The target is a phosphopantetheine-binding protein from an unclassified Streptomyces.

Target sequence: MAALDEITNVIAEIIEEFTGIPAADVDRNKAFSSDLGIDEPTKNEIVKGIEERCDVKIDGSDSKEFATVGDAVDHIYTHRN

Starting nanobody, numbered sequentially along the chain: QVQLQESGGGSVQAGGSLRLSCVASGSSIRIDDMDWYRQAPGKQRELVAGISDGGETYYGDFVKGRFTISRDNAKNTVYLQMDSLKPEDTAVYYCAAVHRLAPLTWERYWGHGTQVTVSS

This is the structural model for those sequences.
Amino acid sequence: MAALDEITNVIAEIIEEFTGIPAADVDRNKAFSSDLGIDEPTKNEIVKGIEERCDVKIDGSDSKEFATVGDAVDHIYTHRN
Amino acid sequence: QVQLQESGGGSVQAGGSLRLSCVASGSSIRIDDMDWYRQAPGKQRELVAGISDGGETYYGDFVKGRFTISRDNAKNTVYLQMDSLKPEDTAVYYCAAVHRLAPLTWERYWGHGTQVTVSS
Repeated sequence: MAALDEITNVIAEIIEEFTGIPAADVDRNKAFSSDLGIDEPTKNEIVKGIEERCDVKIDGSDSKEFATVGDAVDHIYTHRN
Repeated sequence: QVQLQESGGGSVQAGGSLRLSCVASGSSIRIDDMDWYRQAPGKQRELVAGISDGGETYYGDFVKGRFTISRDNAKNTVYLQMDSLKPEDTAVYYCAAVHRLAPLTWERYWGHGTQVTVSS
């Protein structure tokens, strides 16, 4: 659980950096598009930020399938080096 | 070196139940999380469930409600109770032990896997 919470917090911070949405308003259940209003180009930039901050490689075919913040969190948790 | 040994896999009919176990041994390092993953042929390995050393649980959305993870810290053992099994649950199930080295840095140790086969 601690690892998943840590990743969630980092992603929430990255989302705030790119969008201005307060990190406190971001949790794993938020959908990128419908809940947070994040379009695909912005999601791609967020994914790049995640790769850098978390030292992880995320294929475009996998990130395309991220509908919610939790999808990204779970992917990083399972595929981190 | 942490070594993980899974057991409890096998074949069951749809609707059946199995209980998987995984024992961690070897190194005295602290194990922060213990997880179950699964991998079906031609698919990516996916998180099924995990449990922290404090007993907090997490589940993949697709298995929530049917599976229950538990942990016995005294025995360094994690369990996965699998109920209402479906053919799509057929996979090799892997135990993983997670040790946190630093912020955003974890070392993960893997078991060898146990086959679960659910027939209709």

All structures and effects on binding described here are computed predictions, not measurements.

Variant 1 makes the mutation R108F in CDR3, and predicted affinity increases greatly over the starting design. The binder's Arg108 hydrogen-bonds to the backbone of target Tyr77, whereas Phe108 lies against target Arg80 and Asn81. The pose shifts, and binder Asp33 and Asp35 form salt bridges with Arg80, although Asp35 loses its contacts with Tyr77. Removing a positive charge near a target arginine and offering it a flat ring may both help. This variant becomes the baseline.

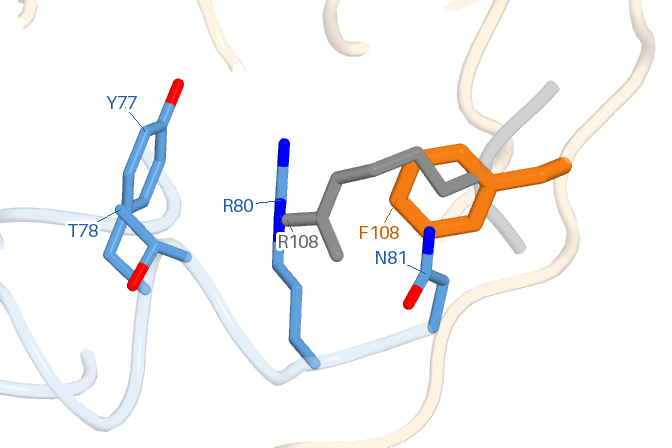
R108F near target Tyr77, Thr78, Arg80 and Asn81, with the old side chain in gray, the new one in orange and target residues in blue. These views use one predicted model apiece and draw its polar contacts as dashes; the text counts only contacts that most of the models share.

Variant 2, R100H+W106Y, is much less likely to bind, by the model. Both positions are in CDR3. Arg100 forms a salt bridge with target Glu6, while the shorter, mostly neutral His100 rests on target Ala2 and Ala3. Tyr106 keeps the tryptophan's contacts with target Ala3, Ile7 and Arg80 and adds a hydrogen bond to Glu6. The pose moves and the salt bridges to Arg80 break, so lost charge pairing is a plausible cause. The baseline stays.

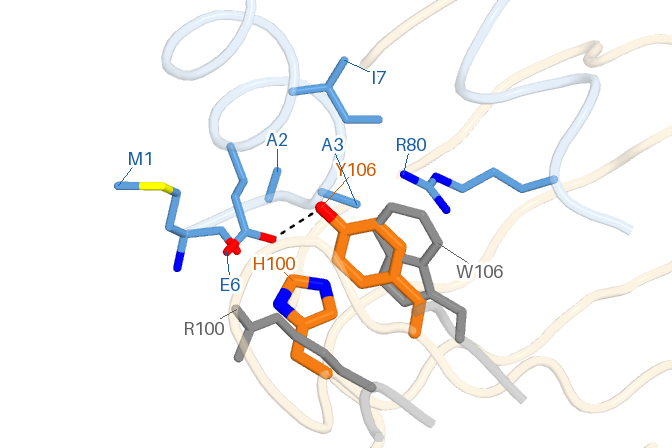
W106Y and R100H beside target Ala2, Ala3, Glu6, Ile7 and Arg80.

With Y58F+F108N, variant 3, predicted affinity decreases sharply. In the baseline, Tyr58 of CDR2 sits against target Asp74, Tyr77 and Thr78, and Phe108 covers target Arg80 and Asn81. The variant removes a hydroxyl from the first and the whole ring from the second. The model cannot place this binder reliably, so there are no new contacts to interpret, and neither mutation is kept.

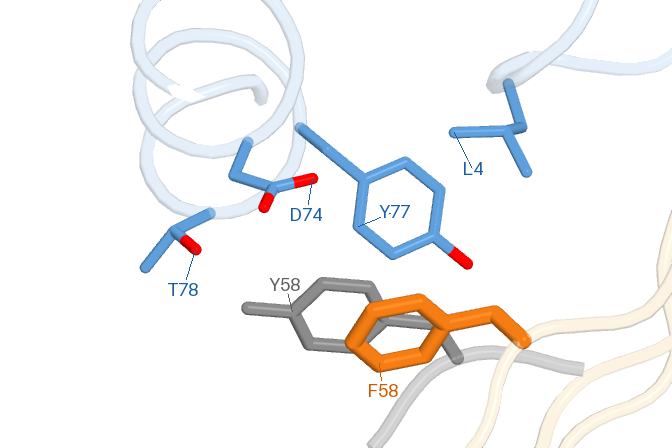
Y58F among target Leu4, Asp74, Tyr77 and Thr78.

Variant 4 combines T57I+Y58K+F108N and lowers predicted affinity. In CDR2, Thr57 only grazes target Leu4, and Ile57 finds no lasting partner. Lys58 leaves the tyrosine's patch to touch target Met1 and pair with target Asp5, while Asn108 hydrogen-bonds to the backbone of target Tyr77. The binder settles in a different pose without its salt bridges to Arg80. The new polar contacts apparently fail to replace what the aromatic rings provide, and the baseline holds.

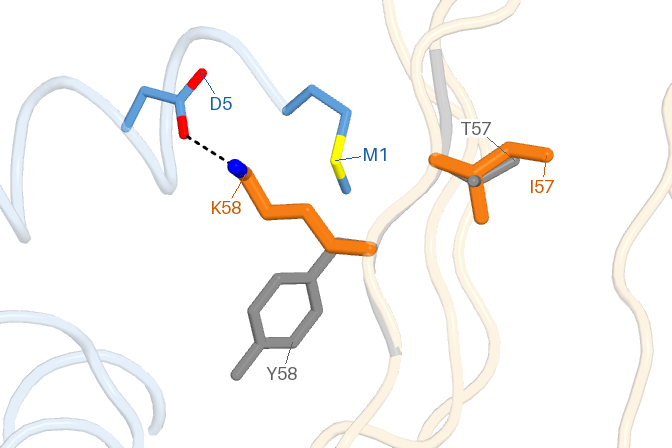
Y58K and T57I near target Met1 and Asp5, with the old binder laid onto the new pose.

Variant 5 is D33G, in CDR1, and the model finds it less likely to bind. Asp33 pairs with target Arg80, but glycine has no side chain and makes no steady contact. Binder Asp35 regains a hydrogen bond to target Tyr77, while contacts from CDR2 to target Leu4 and Thr78 disappear. Asp33 is retained, and it may matter both for its own contacts and for seating the neighboring loop.

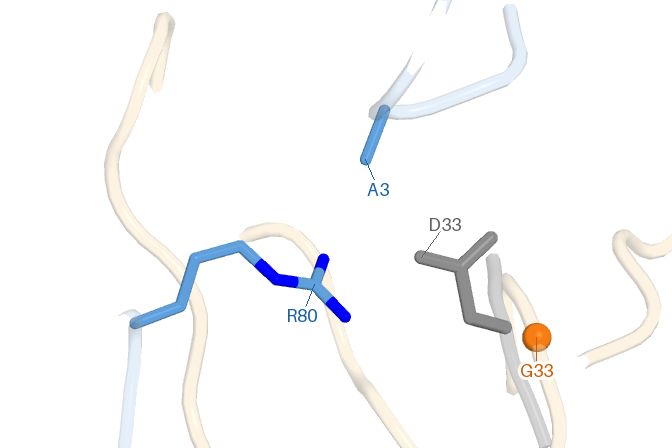
D33G next to target Ala3 and Arg80.

For variant 6, D32E+Y58F, predicted affinity increases. Asp32 in CDR1 has no stable partner, and the longer Glu32 just reaches target Met1. Phe58 covers target Asp74, Tyr77 and Thr78 as the tyrosine does, suggesting that the ring is the important part. Elsewhere, binder Asp33 hydrogen-bonds to the backbone of target Ala3, Asp35 hydrogen-bonds to target Tyr77, and Arg100 packs against target Glu6. The credit cannot be divided, and both mutations enter the baseline. Since Phe58 is tolerated here, F108N becomes the likelier culprit in variant 3.

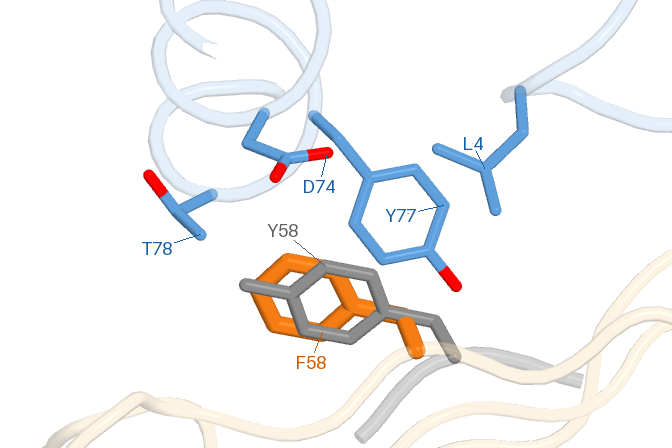
Y58F alongside target Leu4, Asp74, Tyr77 and Thr78.

Variant 7 alters CDR2 with S52G+E56S+F58Y and is more likely to bind, by the model. Position 52 brushes target Ala2 as either serine or glycine, and the restored Tyr58 keeps the same partners. Glu56 touches target Leu4 but puts a negative charge near target Asp5. Ser56 keeps the contact without the repulsion, a reasonable but unisolated explanation for the gain. Binder Glu32 now packs against target Met1, and Asp33 settles on target Ala2 and Ala3, giving up its salt bridge to Arg80. This is the new baseline.

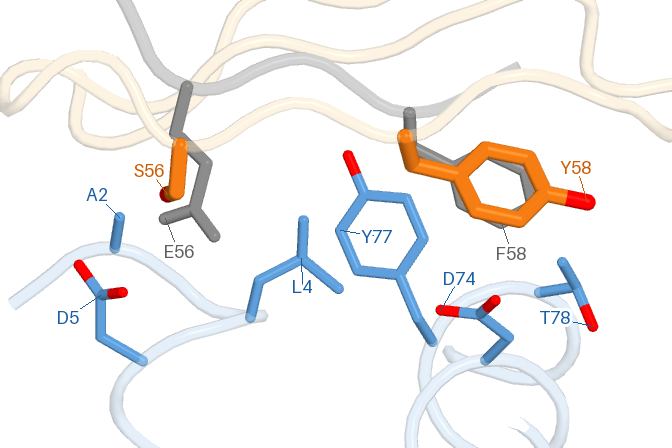
F58Y and E56S with target Ala2, Leu4, Asp5, Asp74, Tyr77 and Thr78.

G50R+I51Y, variant 8, brings a large decrease in predicted affinity. Gly50 and Ile51, at the start of CDR2, make only glancing contact with target Tyr77. Both replacements are bulkier and might crowd the interface or disturb the loop, but no dependable pose emerges to show this. The baseline is unchanged.

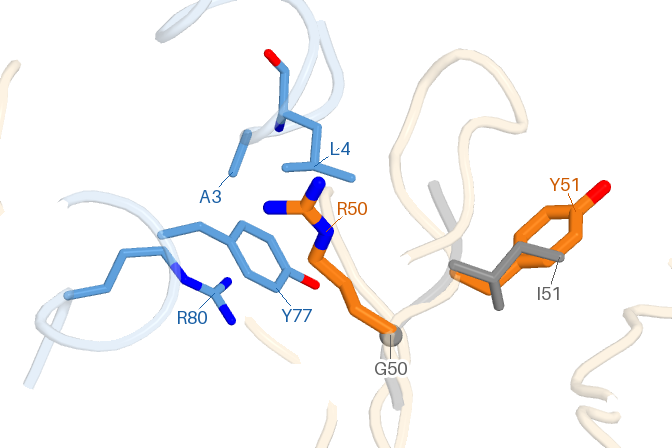
G50R and I51Y near target Ala3, Leu4, Tyr77 and Arg80, with the variant laid onto the earlier design's pose.

Variant 9 carries Y58H alone, and predicted affinity falls steeply. His58 touches target Leu4 instead of Asp74, Tyr77 and Thr78. Binder Glu32 also loses its packing on target Met1, and Arg100 its packing on target Glu6. Histidine is aromatic, but smaller and more polar than tyrosine or phenylalanine, so this patch seems to need a larger, more hydrophobic ring. Tyr58 stays.

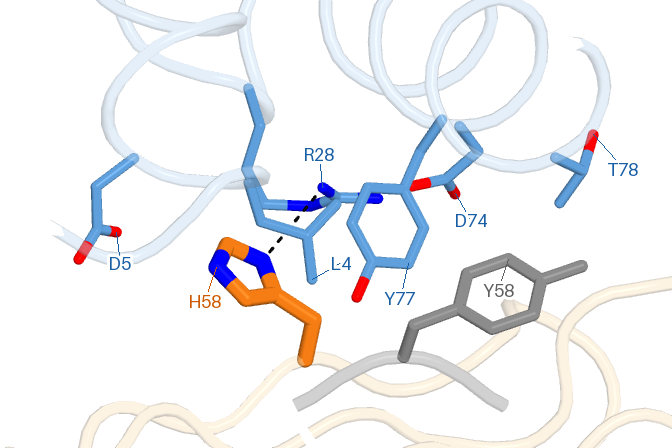
Y58H among target Leu4, Asp5, Arg28, Asp74, Tyr77 and Thr78.

The model rates variant 10, G50A+G52Q+Y58A, far less likely to bind. It adds side chains to the CDR2 glycines that skim target Tyr77 and Ala2, and strips away the ring that covers target Asp74, Tyr77 and Thr78. The binder's placement is too uncertain to read contacts from. Losing the ring fits the lesson of Y58H, though either glycine change could contribute, and the variant is dropped.

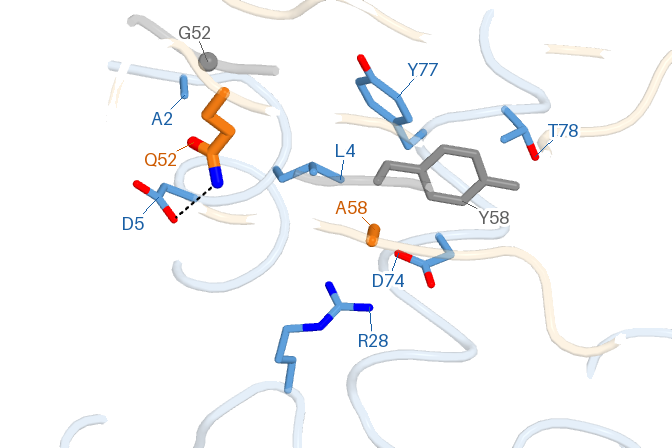
Y58A and G52Q near target Ala2, Leu4, Asp5, Arg28, Asp74, Tyr77 and Thr78.

In variant 11, D33T+L104I, predicted affinity decreases markedly. Baseline Asp33 lies on target Ala2 and Ala3 and hydrogen-bonds to the Ala3 backbone. Leu104 in CDR3 nestles among target Glu6, Val10, Arg53 and Cys54, with a backbone hydrogen bond to Glu6. Both replacements branch close to the backbone, which could spoil these fits, but without a trustworthy pose that remains a guess. Neither is adopted.

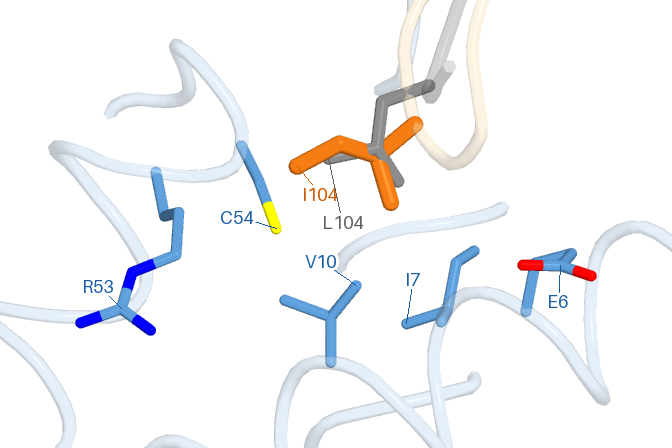
L104I beside target Glu6, Ile7, Val10, Arg53 and Cys54.

Variant 12, F108E, is less likely to bind according to the model. Glu108 forms a salt bridge with target Arg80 and a hydrogen bond with target Asn81, replacing the ring's packing on those residues. Binder Asp33 gains hydrogen bonds too, while Arg100 loses its packing on target Glu6. An exposed salt bridge competes with water, and here it is probably worth less than a broad aromatic surface. Phe108 remains.

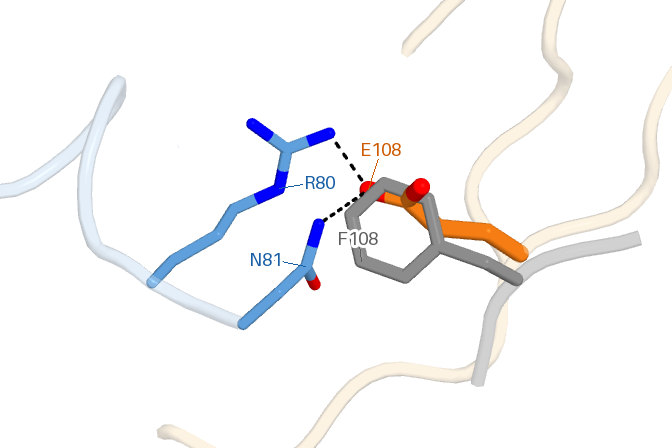
F108E facing target Arg80 and Asn81.

Predicted affinity drops a long way with R30Y+G50T+F108I, variant 13. Arg30 in CDR1 grazes target Met1, and Tyr30 makes no consistent contact. Thr50 packs against target Leu4 and Tyr77 and hydrogen-bonds to the latter, while Ile108 keeps target Arg80 but misses Asn81. Binder Glu32, Asp33 and Ser56 all lose packing on the target's N-terminal residues, which may outweigh the additions. The baseline stands.

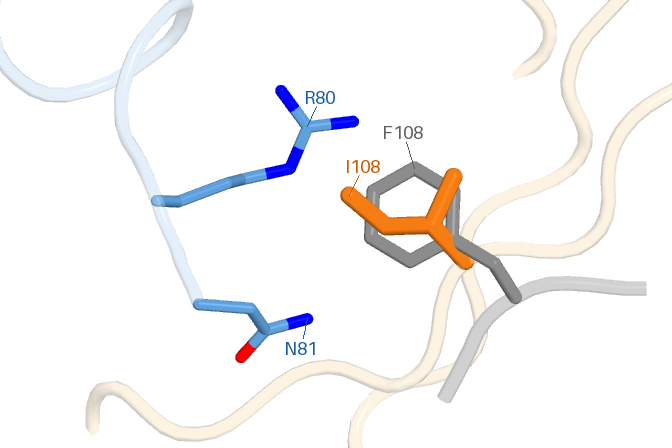
I108 replacing Phe108 (F108I) next to target Arg80 and Asn81.

Variant 14 makes the single mutation G50S, and the predicted loss of affinity is large. Like the glycine, Ser50 only skims target Tyr77, now along with Leu4. Around it, binder Asp35 loses its salt bridge to target Arg80, Glu32 and Ser56 let go of target Met1 and Leu4, and binder Asp61 comes near the like charge of target Asp71. Even a small side chain here appears to change how the binder sits, so Gly50 is kept.

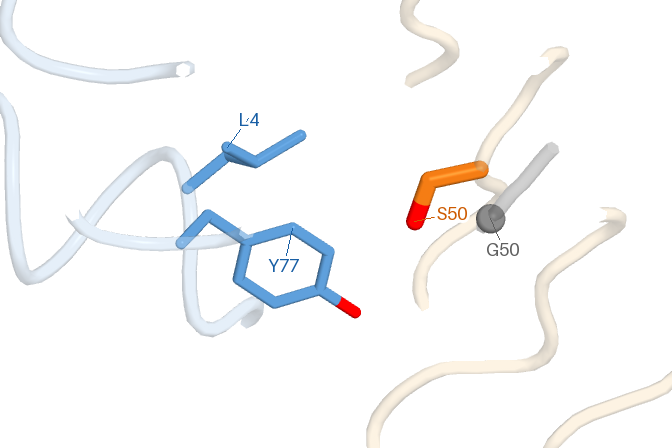
G50S near target Leu4 and Tyr77.

Variant 15, G50M+L104Y+W106N, decreases predicted affinity. Met50 reaches target Ala2 and Leu4. Tyr104 keeps target Glu6, Val10 and Cys54 but loses Arg53 and the backbone hydrogen bond. Asn106 trades the tryptophan's packing on target Ala3, Ile7 and Arg80 for a hydrogen bond to the Tyr77 backbone. The pose changes and binder Asp35 parts from Arg80. Lost hydrophobic packing may contribute, but the effects cannot be separated, and none of these mutations carries forward.

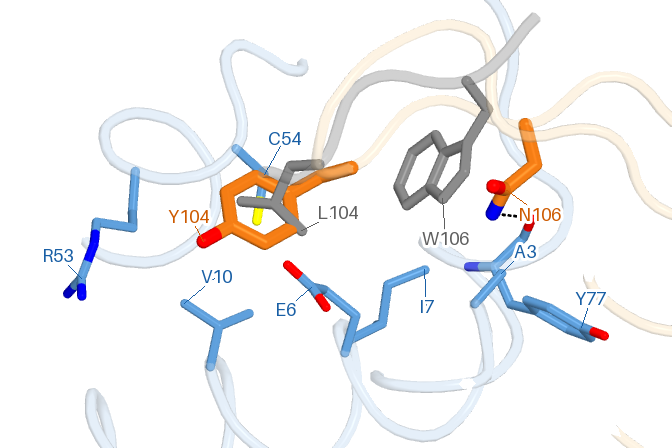
L104Y and W106N with target Ala3, Glu6, Ile7, Val10, Arg53, Cys54 and Tyr77.

By the model, Y58R+F108L makes variant 16 much less likely to bind. Arg58 leaves the tyrosine's patch to touch target Leu4 and pair with Asp5, and Leu108 lands on target Tyr77 and Thr78 instead of Arg80 and Asn81. In the shifted pose, the binder's framework Tyr37 meets target Asp74 and Tyr77, but Asp35 loses its salt bridge. As in variant 4, replacing both rings seems to unseat the binder. The baseline is retained.

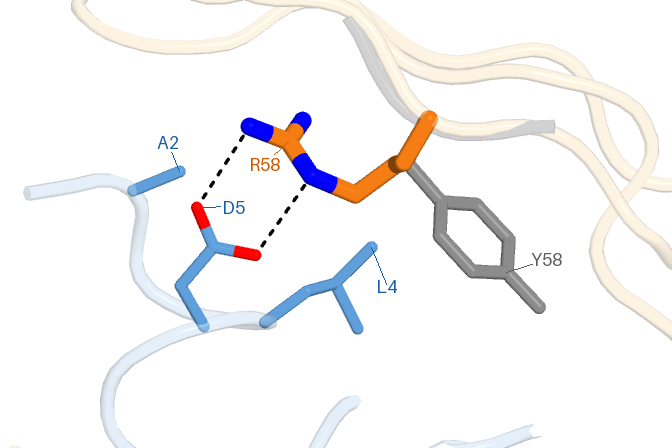
Y58R near target Ala2, Leu4 and Asp5, with the old binder laid onto the new pose.

Variant 17 is R100Y, and predicted affinity decreases greatly. Arg100 both packs against target Glu6 and pairs with its charge, whereas Tyr100 makes only faint contact with Glu6 and Met1. Binder Asp33 recovers its salt bridge to target Arg80, evidently without compensating. Together with variant 2, this points to a need for a long, positive side chain, and Arg100 stays.

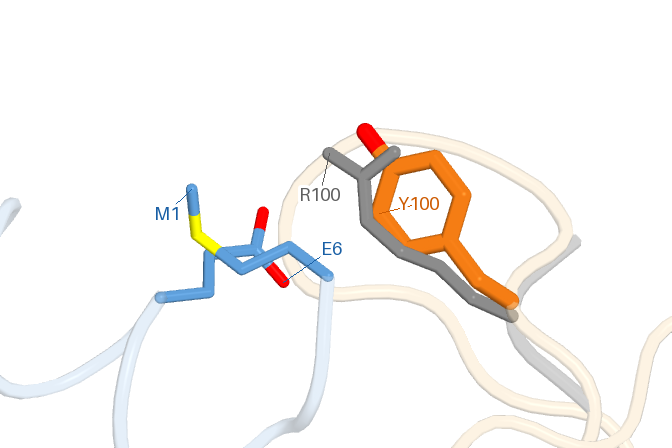
R100Y beside target Met1 and Glu6.

With S56Y+Y58R+F108T, variant 18 is far less likely to bind in the prediction. Tyr56 keeps target Leu4 and adds a hydrogen bond to target Arg28. Arg58 touches target Leu4 and Tyr77 and forms a salt bridge with Asp74, while Thr108 hydrogen-bonds to target Arg80. However, framework Leu47 of the binder loses target Tyr77 and Thr78, and Glu32 loses Met1. New polar bonds again appear to be a poor exchange for packing, and the baseline holds.

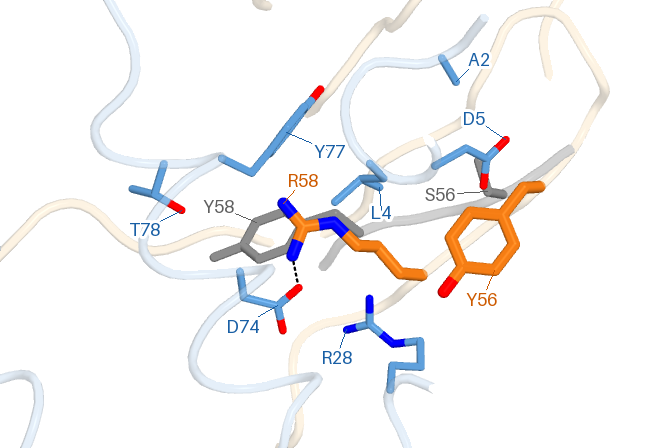
Y58R and S56Y among target Ala2, Leu4, Asp5, Arg28, Asp74, Tyr77 and Thr78.

The best design overall is variant 7, which differs from the start by D32E+S52G+E56S+R108F. Its interface is modelled with confidence, and its predicted affinity is far higher than the starting nanobody's.

Final sequence: QVQLQESGGGSVQAGGSLRLSCVASGSSIRIEDMDWYRQAPGKQRELVAGIGDGGSTYYGDFVKGRFTISRDNAKNTVYLQMDSLKPEDTAVYYCAAVHRLAPLTWEFYWGHGTQVTVSS

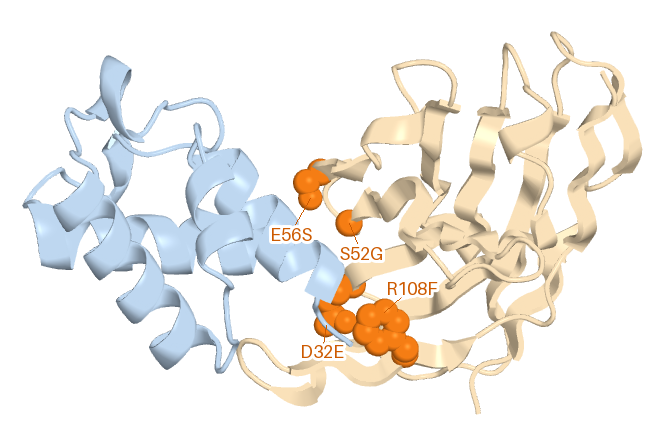
The final complex, with the target in pale blue, the binder in pale orange and the side chains that differ from the start as orange spheres.

Against this target, the predictions favor a binder that covers both ends of the chain. At the target's C-terminal end, they favor tyrosine or phenylalanine at binder position 58, lying on Asp74, Tyr77 and Thr78, and phenylalanine at 108, lying on Arg80 and Asn81. Binder Leu47 and Asp35 support these rings in the model, the leucine packing on Tyr77 and Thr78 and the aspartate bonding to Tyr77 and Arg80.

At the target's N-terminal end, the predictions favor binder Arg100 against Glu6 and binder Asp33 against Ala2 and Ala3. Binder Leu104 and Trp106 provide hydrophobic contact around target Val10 and Ile7, although neither is tested alone. Binder Glu32, Gly52 and a small, neutral Ser56 near target Asp5 also belong to the favored design, with the caveat that each arrives alongside other mutations.

The changes to avoid, by the model, are adding a side chain at binder position 50, removing the charge at 100 or the aspartate at 33, and exchanging the rings at 58 and 108 for smaller or charged residues, even when the replacement makes a new salt bridge.